The binder studied here covers a patch on a bacterial polymerase nucleotidyl transferase domain-containing protein. The patch spans one face of a helix, the loop leading into it, and a neighbouring strand with a short helical turn beyond. All structures and effects on binding described here are predicted by computation, and none has been measured.

Target sequence: MAPSVKNKESILNALAEKKQELRRYGVKEIGLFGSYARGDSHRDSDVDLLVDIEKEHKTLRNFLALNYYLEDLLGTKVDLITKQSLSPYIGPHILDTVAYASLGN

Starting binder, a 72-residue miniprotein: SEAKKMISHAIRVAELNKDDFKGADQFIKIAKKAKKSINSVVNLKDFRKYLDELTDAADSGTLDEFKKKNGQ

The two are predicted to dock like this:
Amino acid sequence: MAPSVKNKESILNALAEKKQELRRYGVKEIGLFGSYARGDSHRDSDVDLLVDIEKEHKTLRNFLALNYYLEDLLGTKVDLITKQSLSPYIGPHILDTVAYASLGN
Amino acid sequence: SEAKKMISHAIRVAELNKDDFKGADQFIKIAKKAKKSINSVVNLKDFRKYLDELTDAADSGTLDEFKKKNGQ
């Protein structure tokens, strides 16, 4: 279900609600960064998601399928980035400020 | 067009993560060429199948065979 109000909390809650589906894609961790995490998003803002995927699920086919799934779930465009793809210059800042969805036990 | 949006999105996601996925560089190269050939009469179902097969070939290292099969 797409959240009726897109903000940091509603996005993280939507991700947490779908933890079983996310684990089928091999997702170990998923977090929000960028404008939605900072609270300065606008209606045209893409959702920036940082993901860590199990090695066995790390294929381009699965990754694109996951991105499409997340766009359908959140009702907006998603920029999905793996932790391993982060720039060494910007990556530490992103990792320090990312807000992770609770995919708990 | 919807086909152009679909392939542009796949290219963007692959570009953002190209160093983390084997075959991403070649996927991007072939996909950009395919994007230039899209016209308004493209069947979306056939195009989605093409894009899926291209992606599978990139993951499996069979892009040479994919290119021959599709005249690319």
């Amino acid at each position: 279900m797409a959240p009726s109000v897109k903000n940091k909390e509603s996005i993280l809650n939507a991700l947490a609600e779908k933890k079983q589906e996310l684990r089928r894609y091999g997702v170990k961790e998923i977090g929000l960064f960028g404008s939605y995490a900072r609270g300065d998003s606008h209606r045209d803002s893409d959702v920036d998601l940082l993901v860590d995927i199990e090695k066995e699920h790390k294929t381009l086919r699965n990754f694109l399928a996951l991105n499409y799934y997340l766009e359908d779930l959140l009702g907006t465009k998603v920029d999905l980035i793996t932790k391993q793809s982060l720039s060494p210059y910007i990556g530490p800042h992103i990792l320090d400020t990312v807000a992770y969805a609770s995919l708990g036990n | 067009s919807e086909a152009k949006k679909m392939i542009s999105h796949a290219i963007r996601v692959a570009e953002l993560n190209k160093d983390d996925f084997k075959g991403a560089d070649q996927f991007i190269k072939i996909a950009k060429k395919a994007k230039k050939s899209i016209n308004s009469v493209v069947n979306l179902k056939d195009f989605r199948k093409y894009l899926d097969e291209l992606t599978d070939a990139a993951d499996s290292g069979t892009l040479d065979e994919f290119k021959k099969k599709n005249g690319q």

The target's helix presents Leu60, Phe63 and Leu64 among the more polar Arg61, Asn67, Tyr68 and Glu71. Its loop carries Lys58 and Thr59, and its strand runs from Asp79 to Thr82. Each design makes one substitution in the parent sequence, meaning the best binder so far, and is compared with it.

## Design 1: Arg12Leu

Arg12, in the binder's first helix, forms a salt bridge with the target's Asp79. Can leucine take its place?

Result: The modelled interface deteriorates, and the parent stays. Leu12 only grazes the target's Lys77 and Asp79, and the binder's Ala10 and Leu16 also lose some packing. The likely cost is leaving Asp79 without a polar partner.

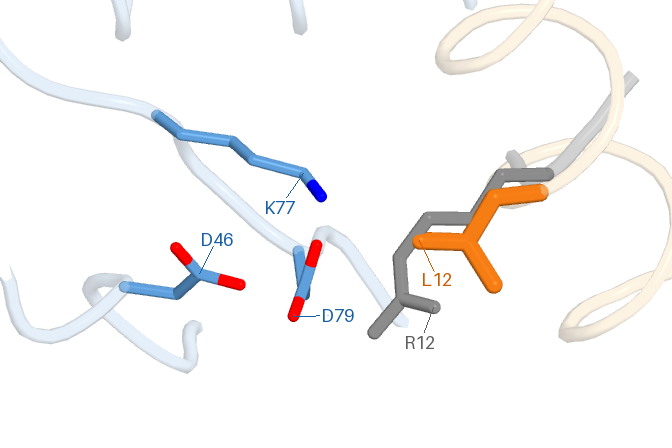
Arg12Leu near target Asp46, Lys77 and Asp79, with the old side chain in gray, the new one in orange and target residues in blue. Only one of the repeated predictions is pictured each time, with dashes for its possible hydrogen bonds; the discussion ignores those that don't recur across predictions.

## Design 2: Thr55Ile

Thr55, in the binder's third helix, rests against the target's Leu60 and Arg61. What does the more hydrophobic isoleucine do here?

Result: The design ranks about level with the parent and is not kept. Ile55 additionally reaches the target's Leu64, but the binder's His9 and Asn17 lose hydrogen bonds to Asn67 and Ser85, respectively. The gains and losses may cancel.

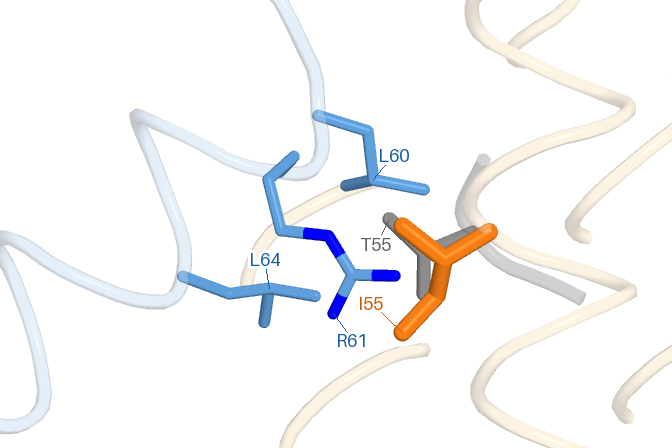
Thr55Ile with target Leu60, Arg61 and Leu64.

## Design 3: Phe21Lys

Phe21, in the loop after the binder's first helix, lies against the target's Lys58, Thr59, Leu60, Phe63 and Thr82. How does lysine fare there?

Result: It underperforms in silico and is dropped. Lys21 still touches Thr59, Leu60 and Phe63, but not Lys58 or Thr82. A charge probably sits poorly on this largely nonpolar surface, especially near the target's own lysine.

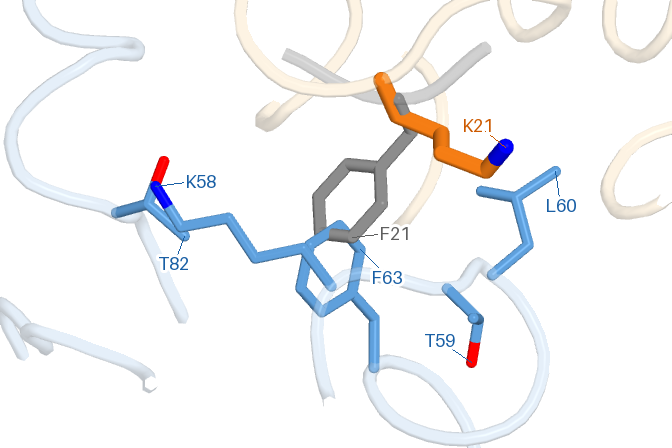
Phe21Lys with target Lys58, Thr59, Leu60, Phe63 and Thr82.

## Design 4: Asp56Ile

Asp56, in the binder's third helix, makes a salt bridge to the target's Arg61. What happens when isoleucine removes the charge?

Result: The modelled interface is about as good as before, so the parent stands. Ile56 packs against Arg61 instead. The binder's Asp52 still pairs with that arginine, which may make this bridge dispensable.

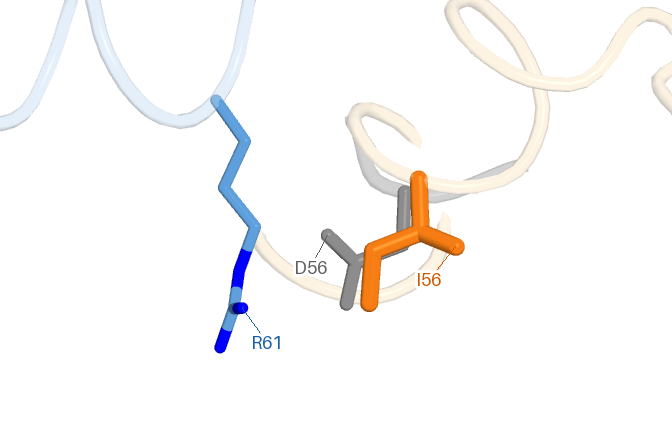
Asp56Ile with target Arg61.

## Design 5: Val13Ser

Val13, in the binder's first helix, contacts the target's Phe63 and Leu64. What follows from a small, polar serine?

Result: This design is expected to be a stronger binder and becomes the parent sequence. Ser13 gives up that packing and hydrogen-bonds to the target's Asn67, which loses its bond to the binder's His9. A short hydroxyl side chain seems to suit this spot, where the hydrophobic patch meets a polar amide.

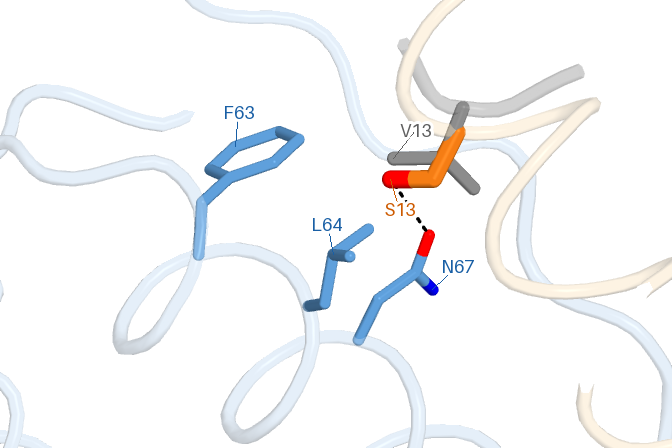
Val13Ser with target Phe63, Leu64 and Asn67.

## Design 6: His9Thr

One helical turn earlier, the binder's His9 now lies against the target's Asn67, Tyr68 and Glu71. How does threonine compare?

Result: The modelled interface improves, and His9Thr joins Val13Ser in the parent. Thr9 keeps those contacts and hydrogen-bonds to Glu71. The binder's Met6 gains packing against Tyr68, and Asn17 a further hydrogen bond to Thr82, although Asp20 leaves Gln84. The smaller side chain may let the helix settle more snugly.

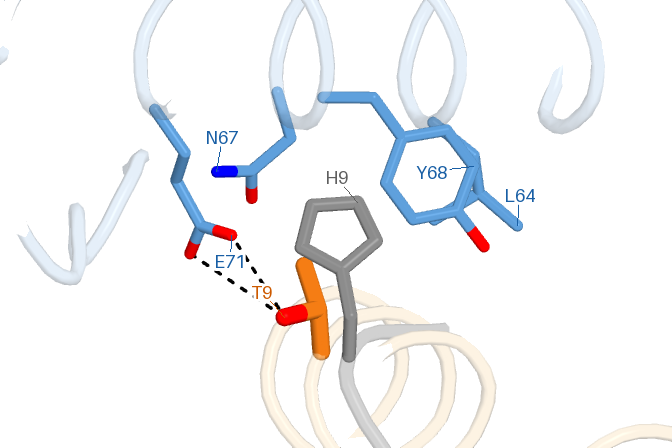
His9Thr with target Leu64, Asn67, Tyr68 and Glu71.

## Design 7: Phe21Leu

The binder's Phe21 spreads its ring from the target's Lys58 loop to Phe63 and Thr82. What if the side chain is leucine?

Result: The score barely separates the two, and phenylalanine stays. Leu21 touches only Lys58 and Phe63, while the binder's Asp20 picks up packing against Lys58 and Gln84. Nonpolar character appears to matter more here than an aromatic ring.

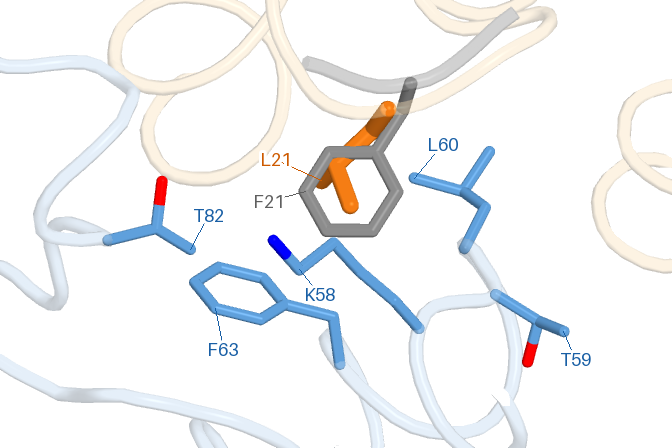
Phe21Leu with target Lys58, Thr59, Leu60, Phe63 and Thr82.

## Design 8: Asn17Tyr

Asn17, in the binder's first helix, hydrogen-bonds to the backbone of the target's Leu80 and Thr82 and to the side chains of Thr82 and Ser85. It also touches Phe63. What does tyrosine make of this site?

Result: The design ranks far worse and is discarded. Tyr17 lies against Phe63 and Thr82 but makes none of those hydrogen bonds. The binder's Asp20 also loses its salt bridge to Lys58, and Phe21 its contact with Phe63. A compact amide can both donate and accept bonds along the strand, whereas the bulky ring probably disrupts the fit.

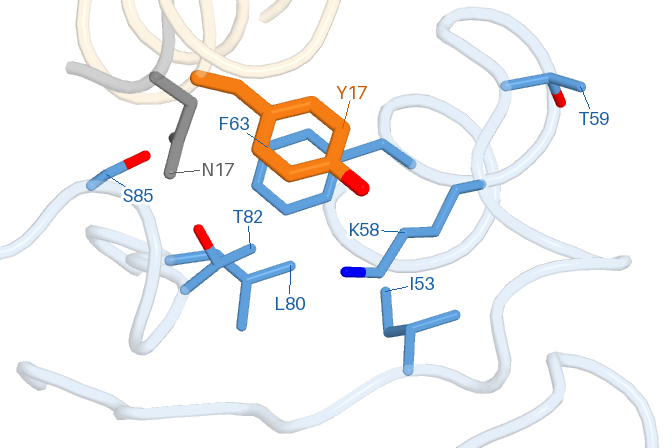
Asn17Tyr with target residues including Phe63, Leu80, Thr82 and Ser85.

## Design 9: Asp56Glu

The binder's Asp56 pairs with the target's Arg61. Does lengthening the acid to glutamate matter?

Result: Predicted binding is essentially unchanged, as is the parent. Glu56 forms the same salt bridge. With isoleucine also tolerated, the position looks permissive.

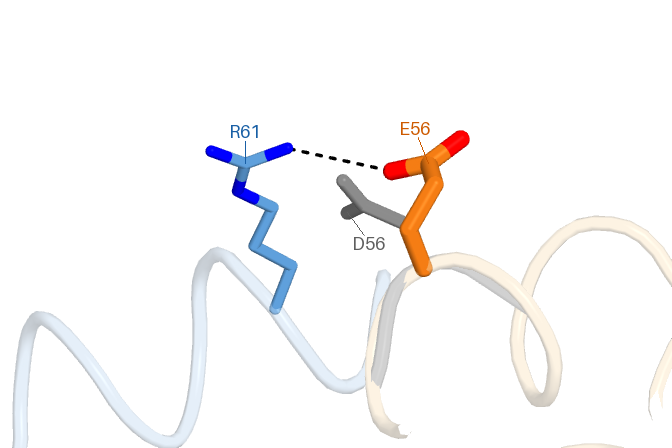
Asp56Glu with target Arg61.

## Design 10: Asp59Tyr

Asp59, in the binder's third helix, touches the target's Thr59 and Leu60 and hydrogen-bonds to the backbone of Leu60 and Arg61. How does tyrosine do?

Result: It is inferior by the score and is set aside. Tyr59 finds no lasting contact with the target. Aspartate probably caps the start of the target's helix, accepting bonds from exposed backbone NH groups in a way the large ring does not reproduce.

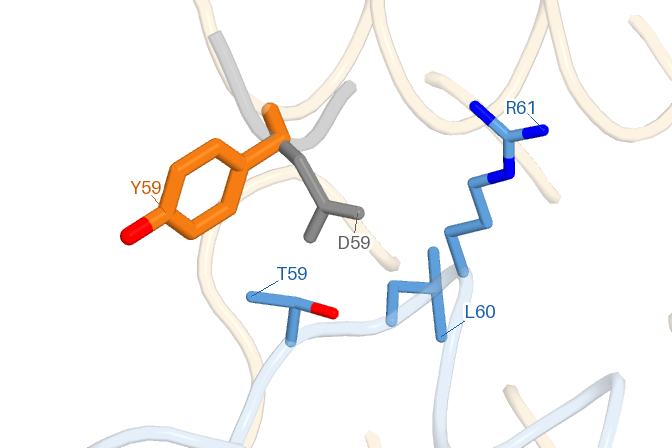
Asp59Tyr with target Thr59, Leu60 and Arg61.

## Design 11: Phe21Asp

The binder's Phe21 sits against the target's Leu60 and Phe63, with Lys58 alongside. What is the effect of an acid here?

Result: A much weaker binder is expected, and the parent is retained. Asp21 has no stable contact with the target, and the binder's Ser13 loses its bond to Asn67. A short, charged side chain presumably prefers water to this hydrophobic surface, despite the nearby lysine.

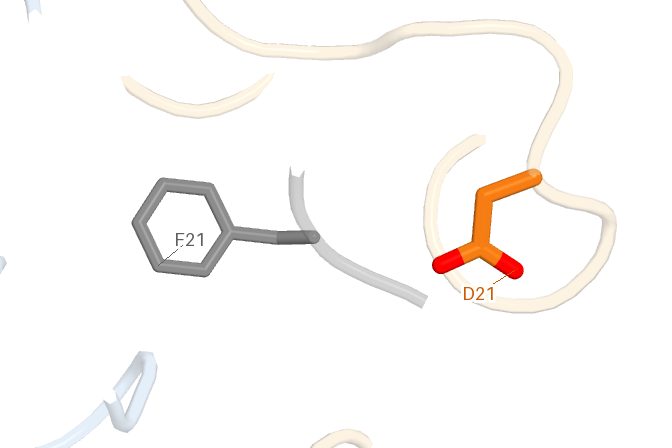
Phe21Asp, with the old binder superimposed on the new pose and no target residue near enough to draw.

## Design 12: Arg12Lys

The binder's Arg12 pairs with the target's Asp79. How does lysine, also positive, compare?

Result: The two perform alike in silico, so arginine remains. Lys12 bridges to both Asp79 and the target's Asp46. Keeping a partner for Asp79 seems sufficient, and the extra bridge brings no clear benefit.

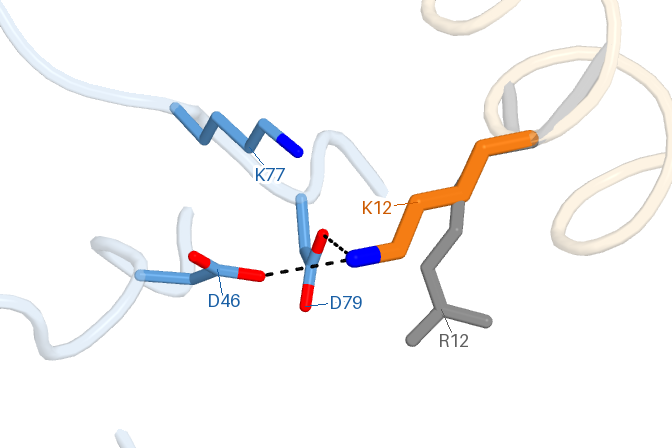
Arg12Lys with target Asp46, Lys77 and Asp79.

## Design 13: Leu16Met

Leu16, in the binder's first helix, lies on the target's strand at Asp79 and Ile81. What does the more flexible methionine change?

Result: The ranking hardly moves, and the substitution is not adopted. Met16 touches the same residues, while the binder's Arg12 adds a salt bridge to Glu71. Either nonpolar side chain apparently covers this stretch adequately.

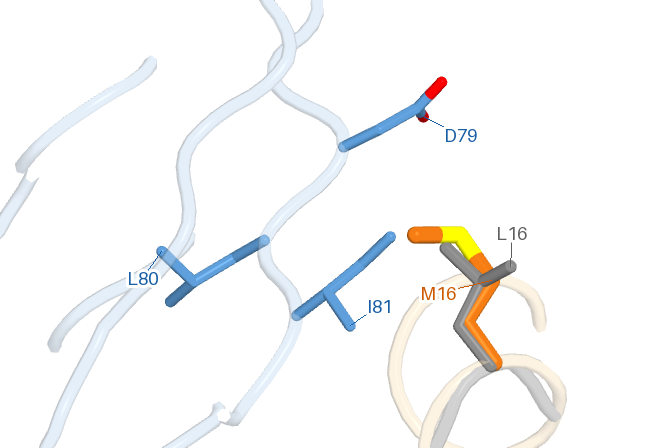
Leu16Met with target Asp79, Leu80 and Ile81.

## Design 14: Arg12Trp

Tryptophan replaces the binder's Arg12, the salt-bridge partner of the target's Asp79, with a large neutral ring. How does the interface respond?

Result: In the model it holds roughly steady, and the parent is unchanged. Trp12 hydrogen-bonds to Asp79, presumably through its ring NH. Arginine, lysine and tryptophan can all donate a hydrogen bond and leucine cannot, which suggests that a donor matters more than a charge.

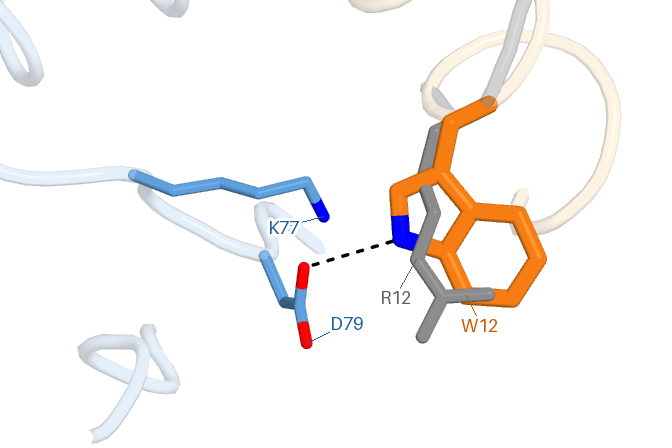
Arg12Trp with target Lys77 and Asp79.

## Design 15: Phe21Met

The binder's Phe21 contacts the target's Lys58, Thr59, Leu60, Phe63 and Thr82. Where does methionine rank?

Result: It ranks about the same and is not carried forward. Met21 retains Lys58, Leu60 and Phe63, and the binder's Asp20 gains packing as it did with leucine. This again points to a need for nonpolar bulk rather than an exact shape.

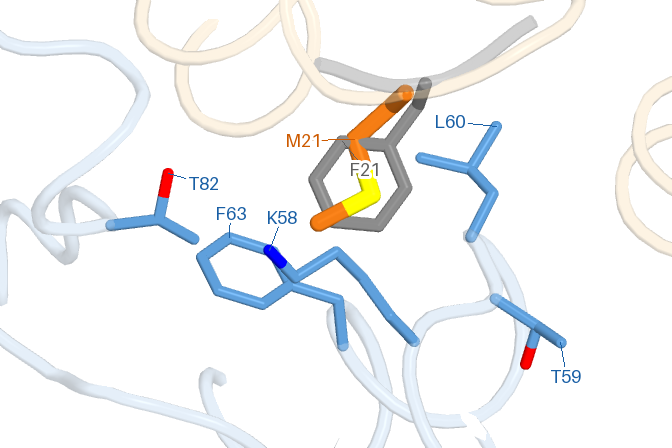
Phe21Met with target Lys58, Thr59, Leu60, Phe63 and Thr82.

## Design 16: Ala10Ser

Ala10, in the binder's first helix, touches the target's Leu64. What does adding a hydroxyl do?

Result: The design underperforms in silico, so alanine stays. Ser10 keeps the Leu64 contact and hydrogen-bonds to the target's Tyr68, but the backbone of the binder's Met6 loses its bond to that tyrosine. One bond is merely traded for another, perhaps at the cost of placing a polar group beside leucine.

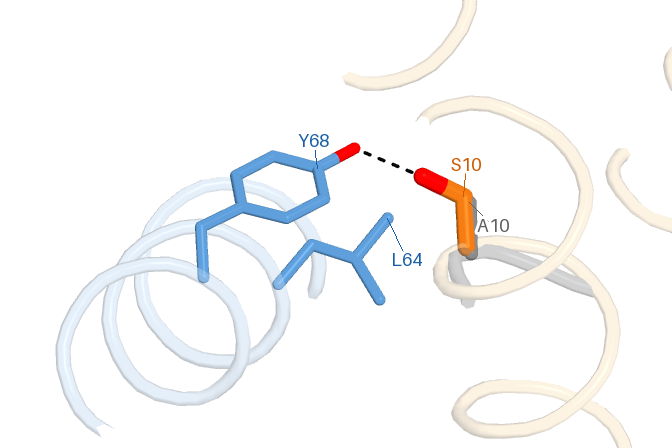
Ala10Ser with target Leu64 and Tyr68.

## Design 17: Ala10Leu

Leucine offers a larger nonpolar group where the binder's Ala10 meets the target's Leu64. How does that fare?

Result: It ranks worse than the parent and is dropped. Leu10 still touches Leu64, but the binder's Thr9 loses contact with Asn67, and Thr55 with Leu60. The added bulk may push the surfaces apart. Taken with serine, this suggests a site best suited to something small and nonpolar.

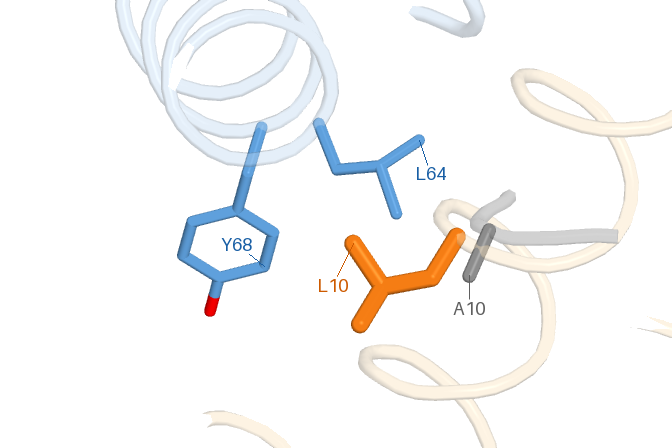
Ala10Leu with target Leu64 and Tyr68.

## Design 18: Asp52Tyr

Asp52, in the binder's third helix, lies against the target's Arg61 and forms a salt bridge with it. What does tyrosine offer?

Result: The design is comparable by the score, and the parent stands. Tyr52 gives up the bridge and stretches across the target's Arg61, Ala65 and Tyr68. Broader packing may compensate, and the binder's Asp56 still supplies an acid.

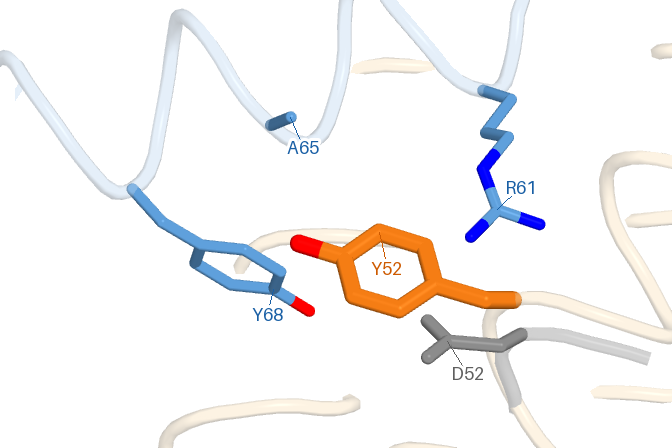
Asp52Tyr with target Arg61, Ala65 and Tyr68.

## Design 19: Phe21Trp

The binder's Phe21 covers the target's Lys58, Thr59, Leu60, Phe63 and Thr82. What happens with the larger ring of tryptophan?

Result: Expected binding is about equal, so phenylalanine is kept. Trp21 holds all those contacts except Thr82, against which the binder's Asp20 now packs. The site seems to have room for a larger hydrophobe without rewarding it.

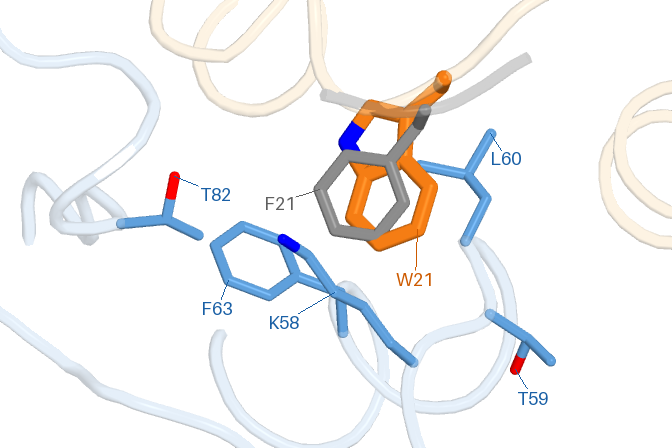
Phe21Trp with target Lys58, Thr59, Leu60, Phe63 and Thr82.

## What the target wants

The best design overall is Design 6, His9Thr/Val13Ser. It ranks far better than the starting binder, and its interface is predicted with confidence.

Final sequence: SEAKKMISTAIRSAELNKDDFKGADQFIKIAKKAKKSINSVVNLKDFRKYLDELTDAADSGTLDEFKKKNGQ

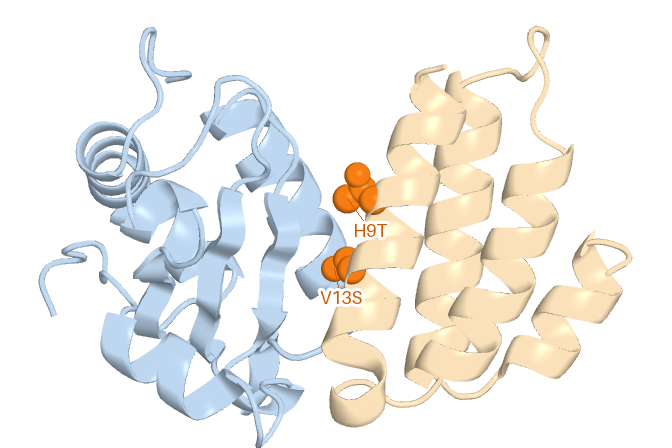
The final complex, with the target in pale blue, the binder in pale orange and the His9Thr/Val13Ser side chains as orange spheres.

Along the binder's first helix, the predictions favor small hydroxyl side chains facing the target's polar helix residues: Thr9 for Glu71 and Ser13 for Asn67. Between them, alanine suits binder position 10, against the target's Leu64. Toward the target's strand, they favor a hydrogen-bond donor at binder position 12 for Asp79, leucine or methionine at 16 for Ile81, and asparagine at 17 for the backbone of Leu80 and Thr82.

The target's Leu60 and Phe63 call for a sizeable hydrophobe at binder position 21, where phenylalanine, leucine, methionine and tryptophan rank alike. The start of the target's helix is well served by the binder's Asp59. Binder positions 52, 55 and 56, around the target's Arg61, tolerate the changes tried without gaining from them, although removing both acids together is untested.

The predictions argue most strongly against tyrosine at binder position 17 and aspartate at 21. They also disfavor lysine at 21, leucine at 12, serine or leucine at 10, and tyrosine at 59.